Mutations in an antibody Fv modelled against a peptidase S24/S26A/S26B/S26C domain-containing protein

The target was a peptidase S24/S26A/S26B/S26C domain-containing protein from Gammaproteobacteria, with the sequence: MSPISLQVLGDSMAPEFPDGCVVVSEPAGAVHDGCYVIADYKGETILRQLRLTAGEWYLEPLNSKYPHLKIDGPENIRGIVIQRAGRRRADRRSYL

The starting Fv, its heavy (HC) and light (LC) chains each numbered sequentially, was: VH: EVQLVESGGGLVQPKGSLKLSCATSGFTFSDFSMHWVRQAPGKDLEWVARIRSKDLDYATYYAASVKDRITISRDDSQSMLYLEMNSLRSEDTAMYYCVRNDPNSKFSSMGFWGQGTTLTVSS VL: EIQMTQTTSSLSASLGDRVTISCRASQDIYNILNWYQQQPDGAVKLLIYYSDNLQSGVPSRFSGSGSGTDYSLTITNLEQEDIATYFCQQSNFRYITFGGGTKLEIK

All structures and effects described here are computed predictions, unverified by measurement.

Trial 1 put lysine in place of HC Leu56, which lay against target Glu44 from CDR-H2, and asparagine in place of LC Asp52, which had no lasting contact. Were the binder to take on both, the predicted result would be a large loss of binding. No reliable complex emerged, leaving the cause unclear.

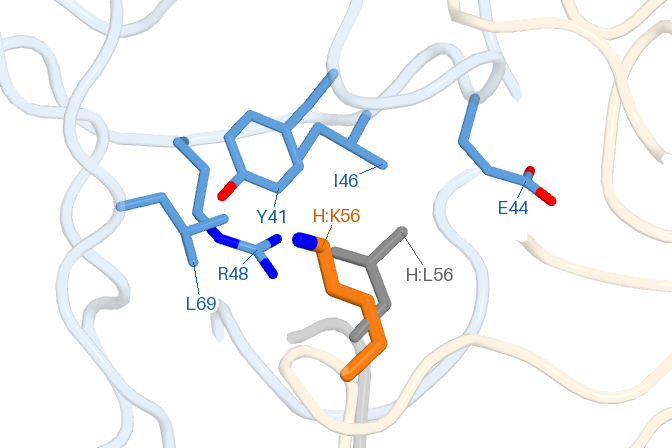
Lysine (orange) in place of HC Leu56 (gray), overlaid on the earlier pose near target Tyr41, Glu44 and Ile46 (blue). The close-ups each come from a single predicted structure, whose polar contacts are dashed; the text follows the consensus of the predictions, so the two can differ.

Trial 2 introduced histidine in place of HC Leu56, serine in place of HC Pro103, which grazed target Gly43, and serine in place of LC Phe93, which rested on target Gln7. These mutations greatly weakened predicted binding. The binder found no settled position, possibly because two hydrophobic contact residues had become polar.

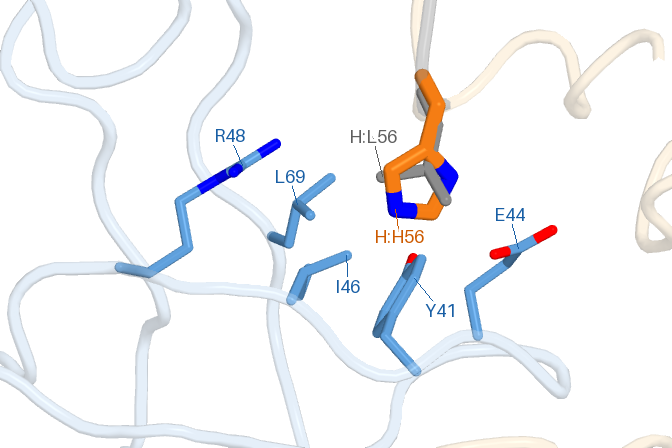
Histidine in place of HC Leu56, overlaid on the earlier pose near target Glu44 and Ile46.

Trial 3 placed phenylalanine at HC Arg50, a salt-bridge partner of target Glu44, and leucine at CDR-H3 residue HC Phe107, which touched target Thr45 and hydrogen-bonded to it through the backbone. Modelling suggested essentially unchanged binding, and the starting sequence remained the working design. HC Leu107 still touched Thr45, but its hydrogen bond was gone, as were several polar links to Glu44. New contacts from HC Phe50 and HC Arg52 to target Leu9 may have compensated.

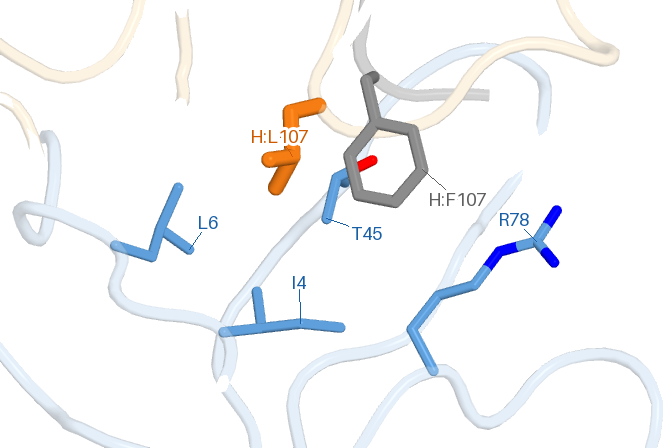
Leucine in place of HC Phe107, with target Leu6, Thr45 and Arg78.

Trial 4 combined leucine in place of HC Asp31, glutamine in place of HC Asn101 and histidine in place of HC Phe107. The original residues respectively paired with target Lys42, hydrogen-bonded to target Gly43 and Glu44, and held target Thr45. In the modelled complex, this variant was strongly affinity-reducing. Its placement was uncertain, perhaps because so many contacts along one short target segment were disturbed together.

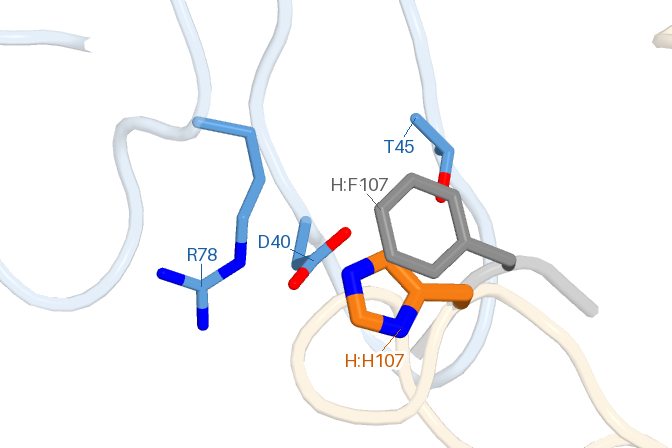
Histidine in place of HC Phe107, overlaid on the earlier pose near target Asp40, Thr45 and Arg78.

Trial 5 put tyrosine in place of HC Arg52, isoleucine in place of LC Tyr30 and histidine in place of LC Arg94. The arginines formed salt bridges with target Glu44 and Asp19 respectively, and the tyrosine touched target Ser5. By prediction, these mutations left the binder holding the target far less tightly. No dependable pose was found, plausibly because both acids lost a positive partner.

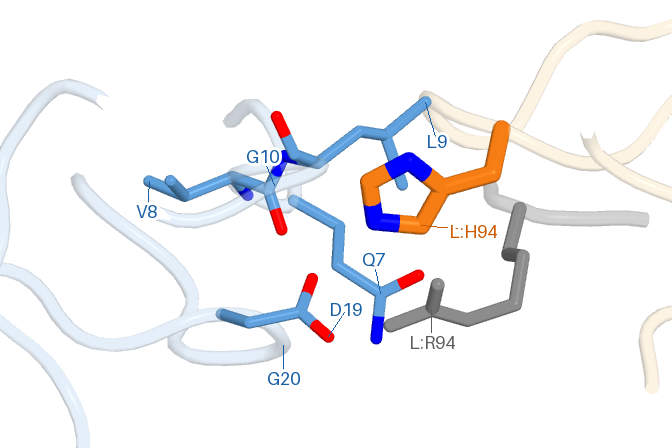
Histidine in place of LC Arg94, overlaid on the earlier pose near target Leu9 and Asp19.

Trial 6 introduced proline in place of HC Lys106, which lay against target Asp40 and Arg78, glutamine in place of HC Phe107 at target Thr45, and tyrosine in place of LC Phe93 at target Gln7. For this binder, the combination greatly helped predicted binding, and it became the working design. From CDR-L3, LC Tyr93 spread across target Gln7, Val8, Leu9 and Gly20 and hydrogen-bonded to Asp19, a bond phenylalanine's side chain cannot make. HC Gln107 still touched Thr45, while HC Pro106 removed a positive charge beside Arg78. The added contacts and reduced repulsion probably outweighed the loss of HC Arg50's salt bridge.

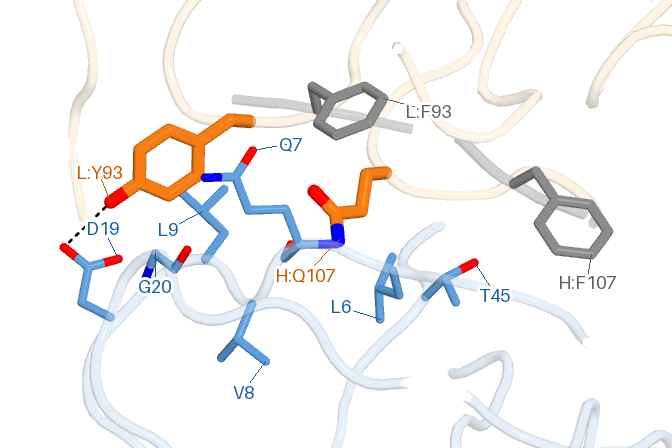
Tyrosine in place of LC Phe93 and glutamine in place of HC Phe107, with target Gln7, Leu9, Asp19 and Thr45.

Trial 7 placed aspartate at HC Asn101, beside target Gly43 and Glu44, leucine at HC Asn104, which had no regular partner, and serine at LC Tyr93. Were these adopted, the expected result would be a severe loss of binding. The complex could not be placed reliably. Serine was probably too small to replace the ring, and aspartate may have repelled Glu44.

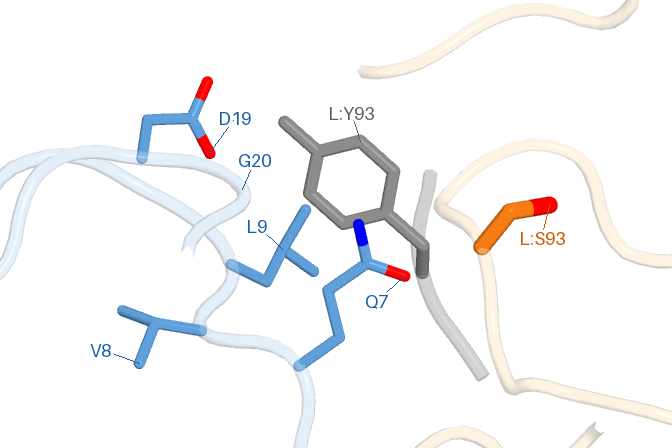
Serine in place of LC Tyr93, overlaid on the earlier pose near target Gln7, Leu9 and Asp19.

Trial 8 put leucine in place of HC Arg52, which touched target Leu9 and paired with Glu44, and phenylalanine in place of LC Tyr30, which touched target Ser5 and Val22. The pair weakened predicted binding. LC Phe30 lay on target Ile4 and Ser5, while HC Leu52 met Glu44 without a complementary charge. HC Arg50 took over that salt bridge, but contacts lost at target Gln7, Val8 and Lys65 may have cost more.

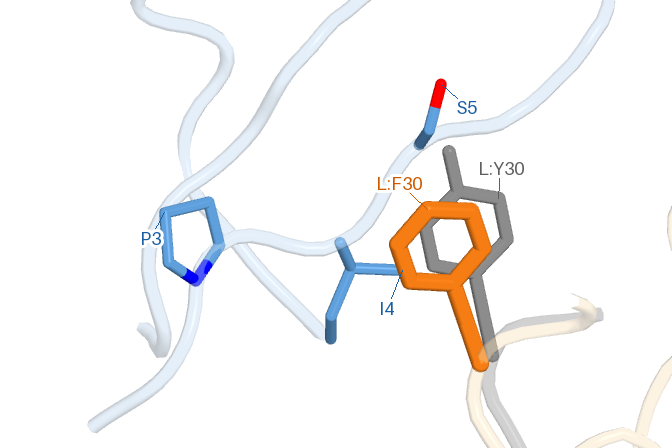
Phenylalanine in place of LC Tyr30, with the earlier binder overlaid on the new pose near target Ile4 and Ser5.

Trial 9 introduced alanine in place of HC Pro103, which skimmed target Gly43, phenylalanine in place of HC Gln107 at target Thr45, and alanine in place of the noncontacting HC Ser109. Modelling suggested better binding, and all three mutations entered the working design. The restored HC Phe107 contacted target Leu6, Thr45 and Arg78 and regained its backbone hydrogen bond, while HC Ser108 gained a backbone bond to Gly43. The alanines made little or no contact, but may have helped CDR-H3 settle.

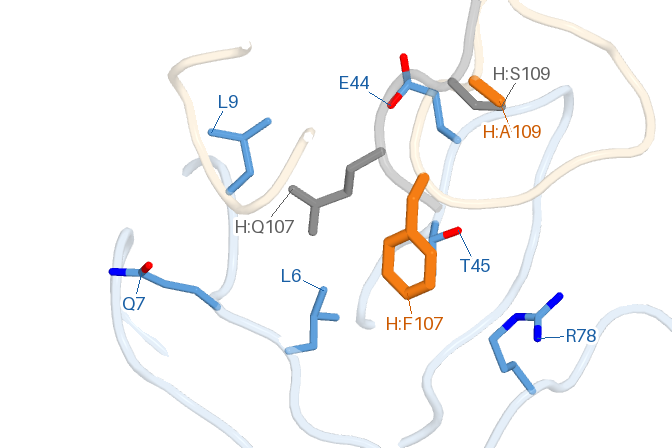
Phenylalanine in place of HC Gln107 and alanine in place of HC Ser109, with target Leu6, Glu44, Thr45 and Arg78.

Trial 10 placed histidine at HC Asn101, hydrogen-bonded to target Glu44, and glutamine at LC Tyr30, next to target Ser5. In the modelled complex, this variant was affinity-reducing. HC His101 kept the Glu44 bond and LC Gln30 bonded to the Ser5 backbone. However, LC Tyr93 lost target Val8, Leu9 and its Asp19 hydrogen bond, suggesting an indirect cost.

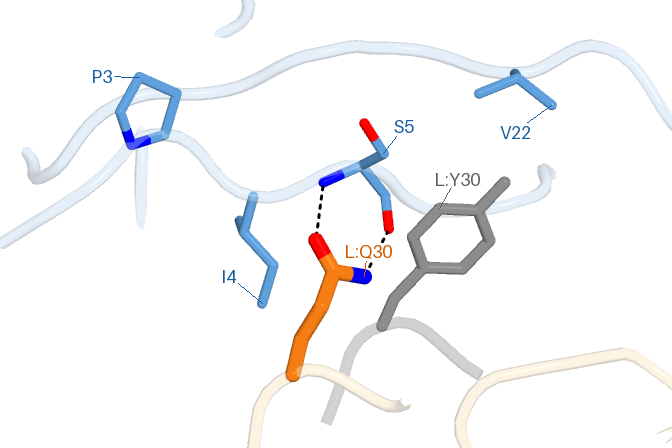
Glutamine in place of LC Tyr30, with target Ile4, Ser5 and Val22.

Trial 11 combined tyrosine in place of HC Pro106, which rested on target Arg78, phenylalanine in place of LC Tyr30 at target Ser5, and isoleucine in place of LC Tyr93, which spanned target Gln7 to Leu9 and Asp19. These mutations probably left the modelled binder attached much less tightly. The new rings kept their predecessors' partners, but LC Ile93 only grazed Gln7. Its shorter reach and lack of a hydroxyl offered the likeliest explanation.

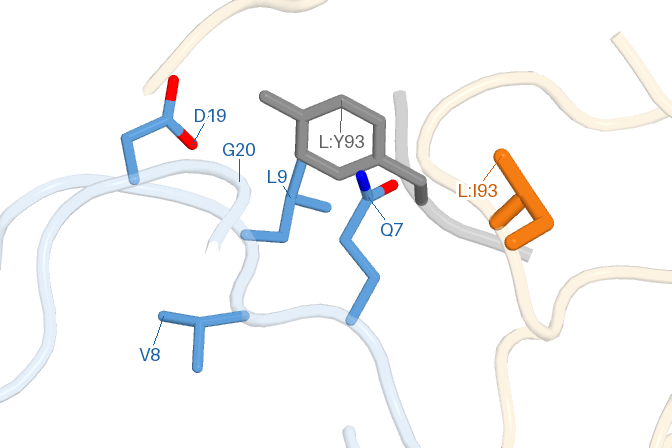
Isoleucine in place of LC Tyr93, with target Gln7, Leu9 and Asp19.

Trial 12 put isoleucine in place of HC Leu56, which touched target Glu44 and Ile46, glutamate in place of HC Ser105, which brushed target Gly43, and tyrosine in place of HC Phe107, which lay on target Leu6, Thr45 and Arg78. For this binder, the set severely hindered predicted binding. No trustworthy pose resulted, so neither the new charge nor either conservative substitution could be singled out.

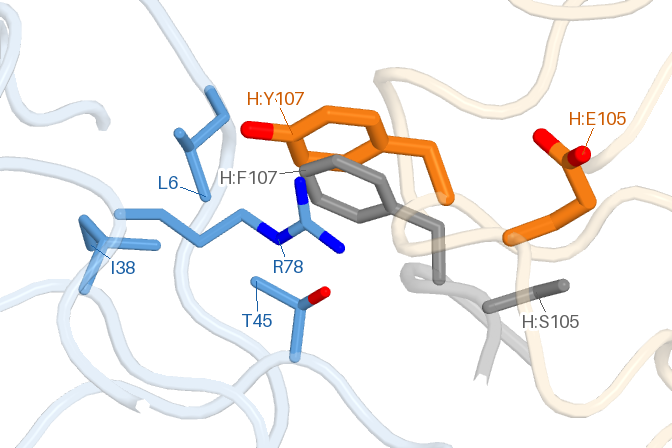
Tyrosine in place of HC Phe107 and glutamate in place of HC Ser105, with target Leu6, Ile38, Thr45 and Arg78.

Trial 13 placed leucine at HC Phe32 and tryptophan at HC Asp102, which grazed target Lys42 and Gly43 respectively, and arginine at HC Asp55, which contacted target Tyr41 and Leu69 and paired with Lys42. Were the binder to carry these, the predicted result would be a large loss of binding. HC Leu32 lay against Lys42, HC Trp102 added little, and HC Arg55 kept Tyr41 and Leu69 but lost the salt bridge. That charge reversal likely contributed, as did LC Tyr93 losing much of its hold.

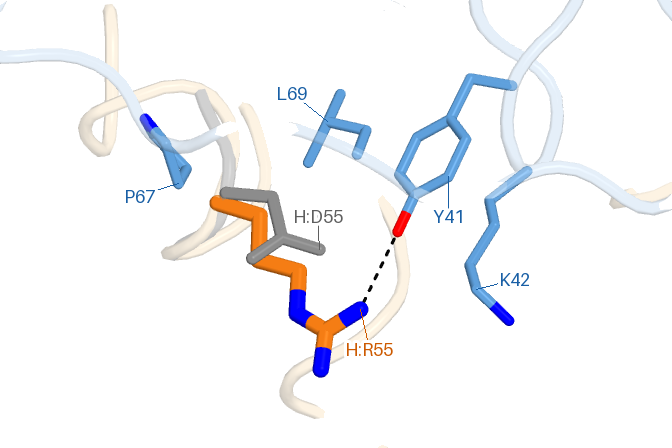
Arginine in place of HC Asp55, with target Tyr41, Lys42 and Leu69.

Trial 14 introduced leucine in place of HC Asp57, which lay on target Lys65 and Tyr66 and formed a salt bridge with the lysine, and lysine in place of the noncontacting LC Asn31. The pair improved predicted binding and joined the working design. HC Leu57 kept both neighbours without the salt bridge, and LC Lys31 made no lasting contact. Leucine may suit the tyrosine ring and the lysine's hydrocarbon stem, although the contacts alone did not explain the gain.

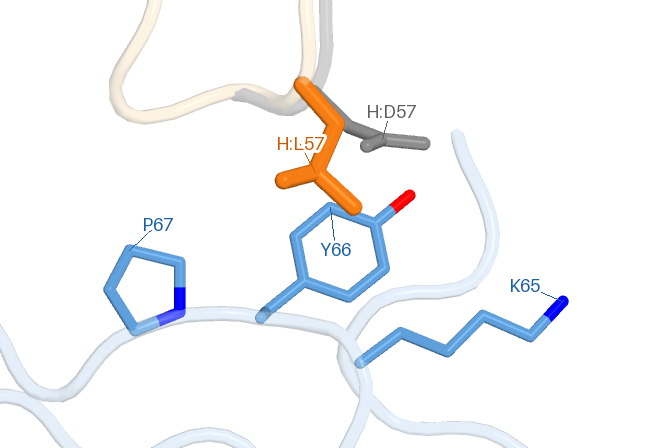
Leucine in place of HC Asp57, with target Lys65, Tyr66 and Pro67.

Trial 15 put tryptophan in place of HC Ser33, hydrogen-bonded to target Glu44, glutamate in place of HC Ala103, backbone-bonded to target Gly43, and isoleucine in place of LC Tyr93. Modelling suggested much poorer binding. HC Trp33 lay against target Leu9 and Glu44, HC Glu103 lost contact, and LC Ile93 reached only target Gln7. HC Ser108 also lost its hydrogen bonds, so both chains' grips probably suffered despite new bonds elsewhere.

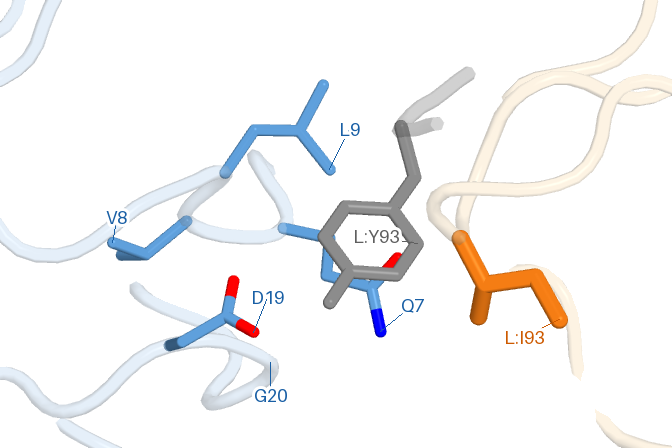
Isoleucine in place of LC Tyr93, with target Gln7, Leu9 and Asp19.

Trial 16 placed leucine at HC Phe107, on target Thr45, arginine at LC Tyr30, on target Ser5 and Leu6, and glycine at LC Arg94, paired with target Asp19. In the modelled complex, this variant was strongly affinity-reducing. HC Leu107 shifted to target Asp40 and Arg78, and LC Arg30 bonded to target Ser25 and Glu26. These contacts apparently could not replace the hold on Thr45 and the Asp19 salt bridge.

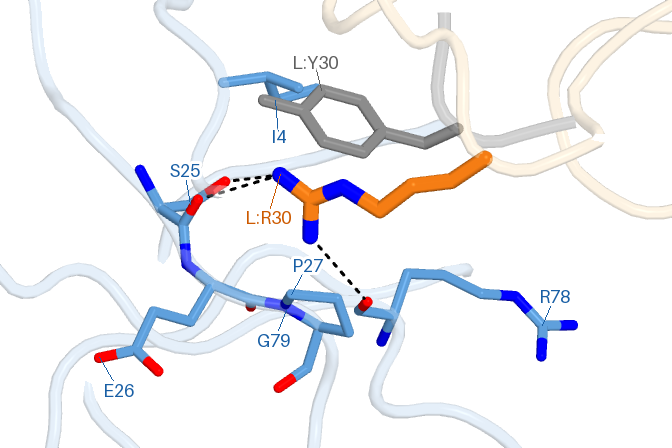
Arginine in place of LC Tyr30, with the earlier binder overlaid on the new pose near target Ser25, Glu26 and Pro27.

Trial 17 combined tyrosine in place of HC Leu57, on target Lys65 and Tyr66, glutamine in place of HC Asn101, bonded to the target Lys42 backbone, and glutamine in place of HC Pro106, on target Arg78. By prediction, they left the binder holding far less tightly. HC Tyr57 bonded to the Lys65 backbone and reached target Pro67, but both glutamines made only glancing contact. CDR-H3 lost backbone bonds to target Gly43 and Thr45, suggesting that the loop had been displaced.

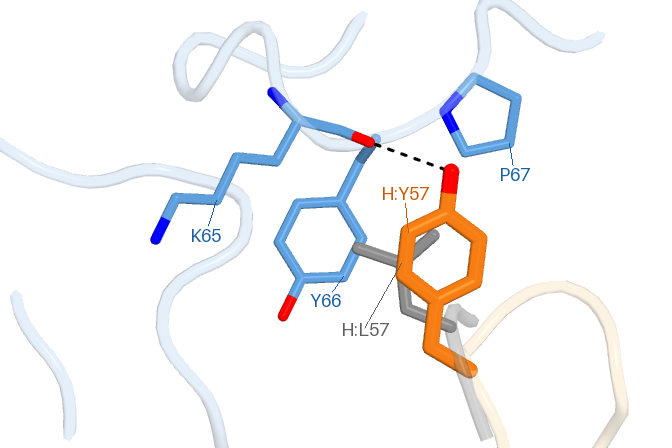
Tyrosine in place of HC Leu57, with target Lys65, Tyr66 and Pro67.

Trial 18 put threonine in place of HC Phe107, on target Thr45, and histidine in place of HC Ser108, hydrogen-bonded to target Gly43 and Glu44. For this binder, the pair hindered predicted binding. HC Thr107 made no lasting contact and HC His108 only brushed Thr45. CDR-H1 gained backbone bonds nearby but lost its salt bridge to target Lys42, and apparently could not make up for the loosened CDR-H3.

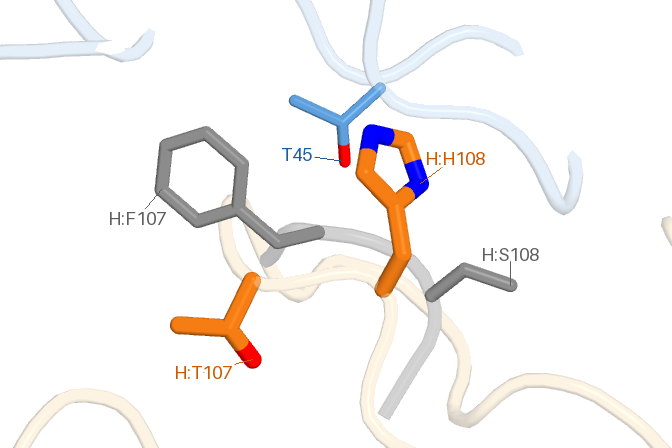
Threonine in place of HC Phe107 and histidine in place of HC Ser108, with the earlier binder overlaid on the new pose near target Thr45.

The best design came from trial 14 and was predicted to bind far better than the start, with a confidently modelled interface. It carried the new residues HC Leu57, Ala103, Pro106 and Ala109 and LC Lys31 and Tyr93: VH: EVQLVESGGGLVQPKGSLKLSCATSGFTFSDFSMHWVRQAPGKDLEWVARIRSKDLLYATYYAASVKDRITISRDDSQSMLYLEMNSLRSEDTAMYYCVRNDANSPFSAMGFWGQGTTLTVSS VL: EIQMTQTTSSLSASLGDRVTISCRASQDIYKILNWYQQQPDGAVKLLIYYSDNLQSGVPSRFSGSGSGTDYSLTITNLEQEDIATYFCQQSNYRYITFGGGTKLEIK

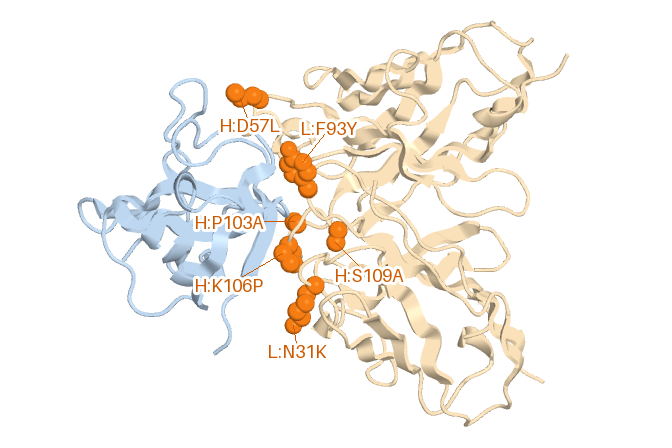
The final complex, with the target pale blue, the binder pale orange and the changed side chains as orange spheres.

Because mutations always came in groups, preferences at single positions remained inferences. The predictions favored a hold centred on target Tyr41 to Thr45. Target Lys42 was matched by aspartates at HC 31 and 55, and target Glu44 by arginine at HC 52 and small hydroxyl side chains at HC 33 and 108. CDR-H3 bonded to this segment best with HC Asn101, Ala103, Phe107 and Ser108, and with uncharged HC Pro106 facing target Arg78. Leucines at HC 56 and 57 suited target Ile46 and Tyr66 respectively. On the light chain, the predictions favored tyrosine at LC 93 to cover target Gln7 to Leu9 and bond to Asp19, arginine at LC 94 to pair with that aspartate, and tyrosine at LC 30 against target Ser5. They disfavored combinations that put serine or isoleucine at LC 93, removed the charged partners of Lys42 or Asp19, or pulled CDR-H3 away from Gly43 and Thr45.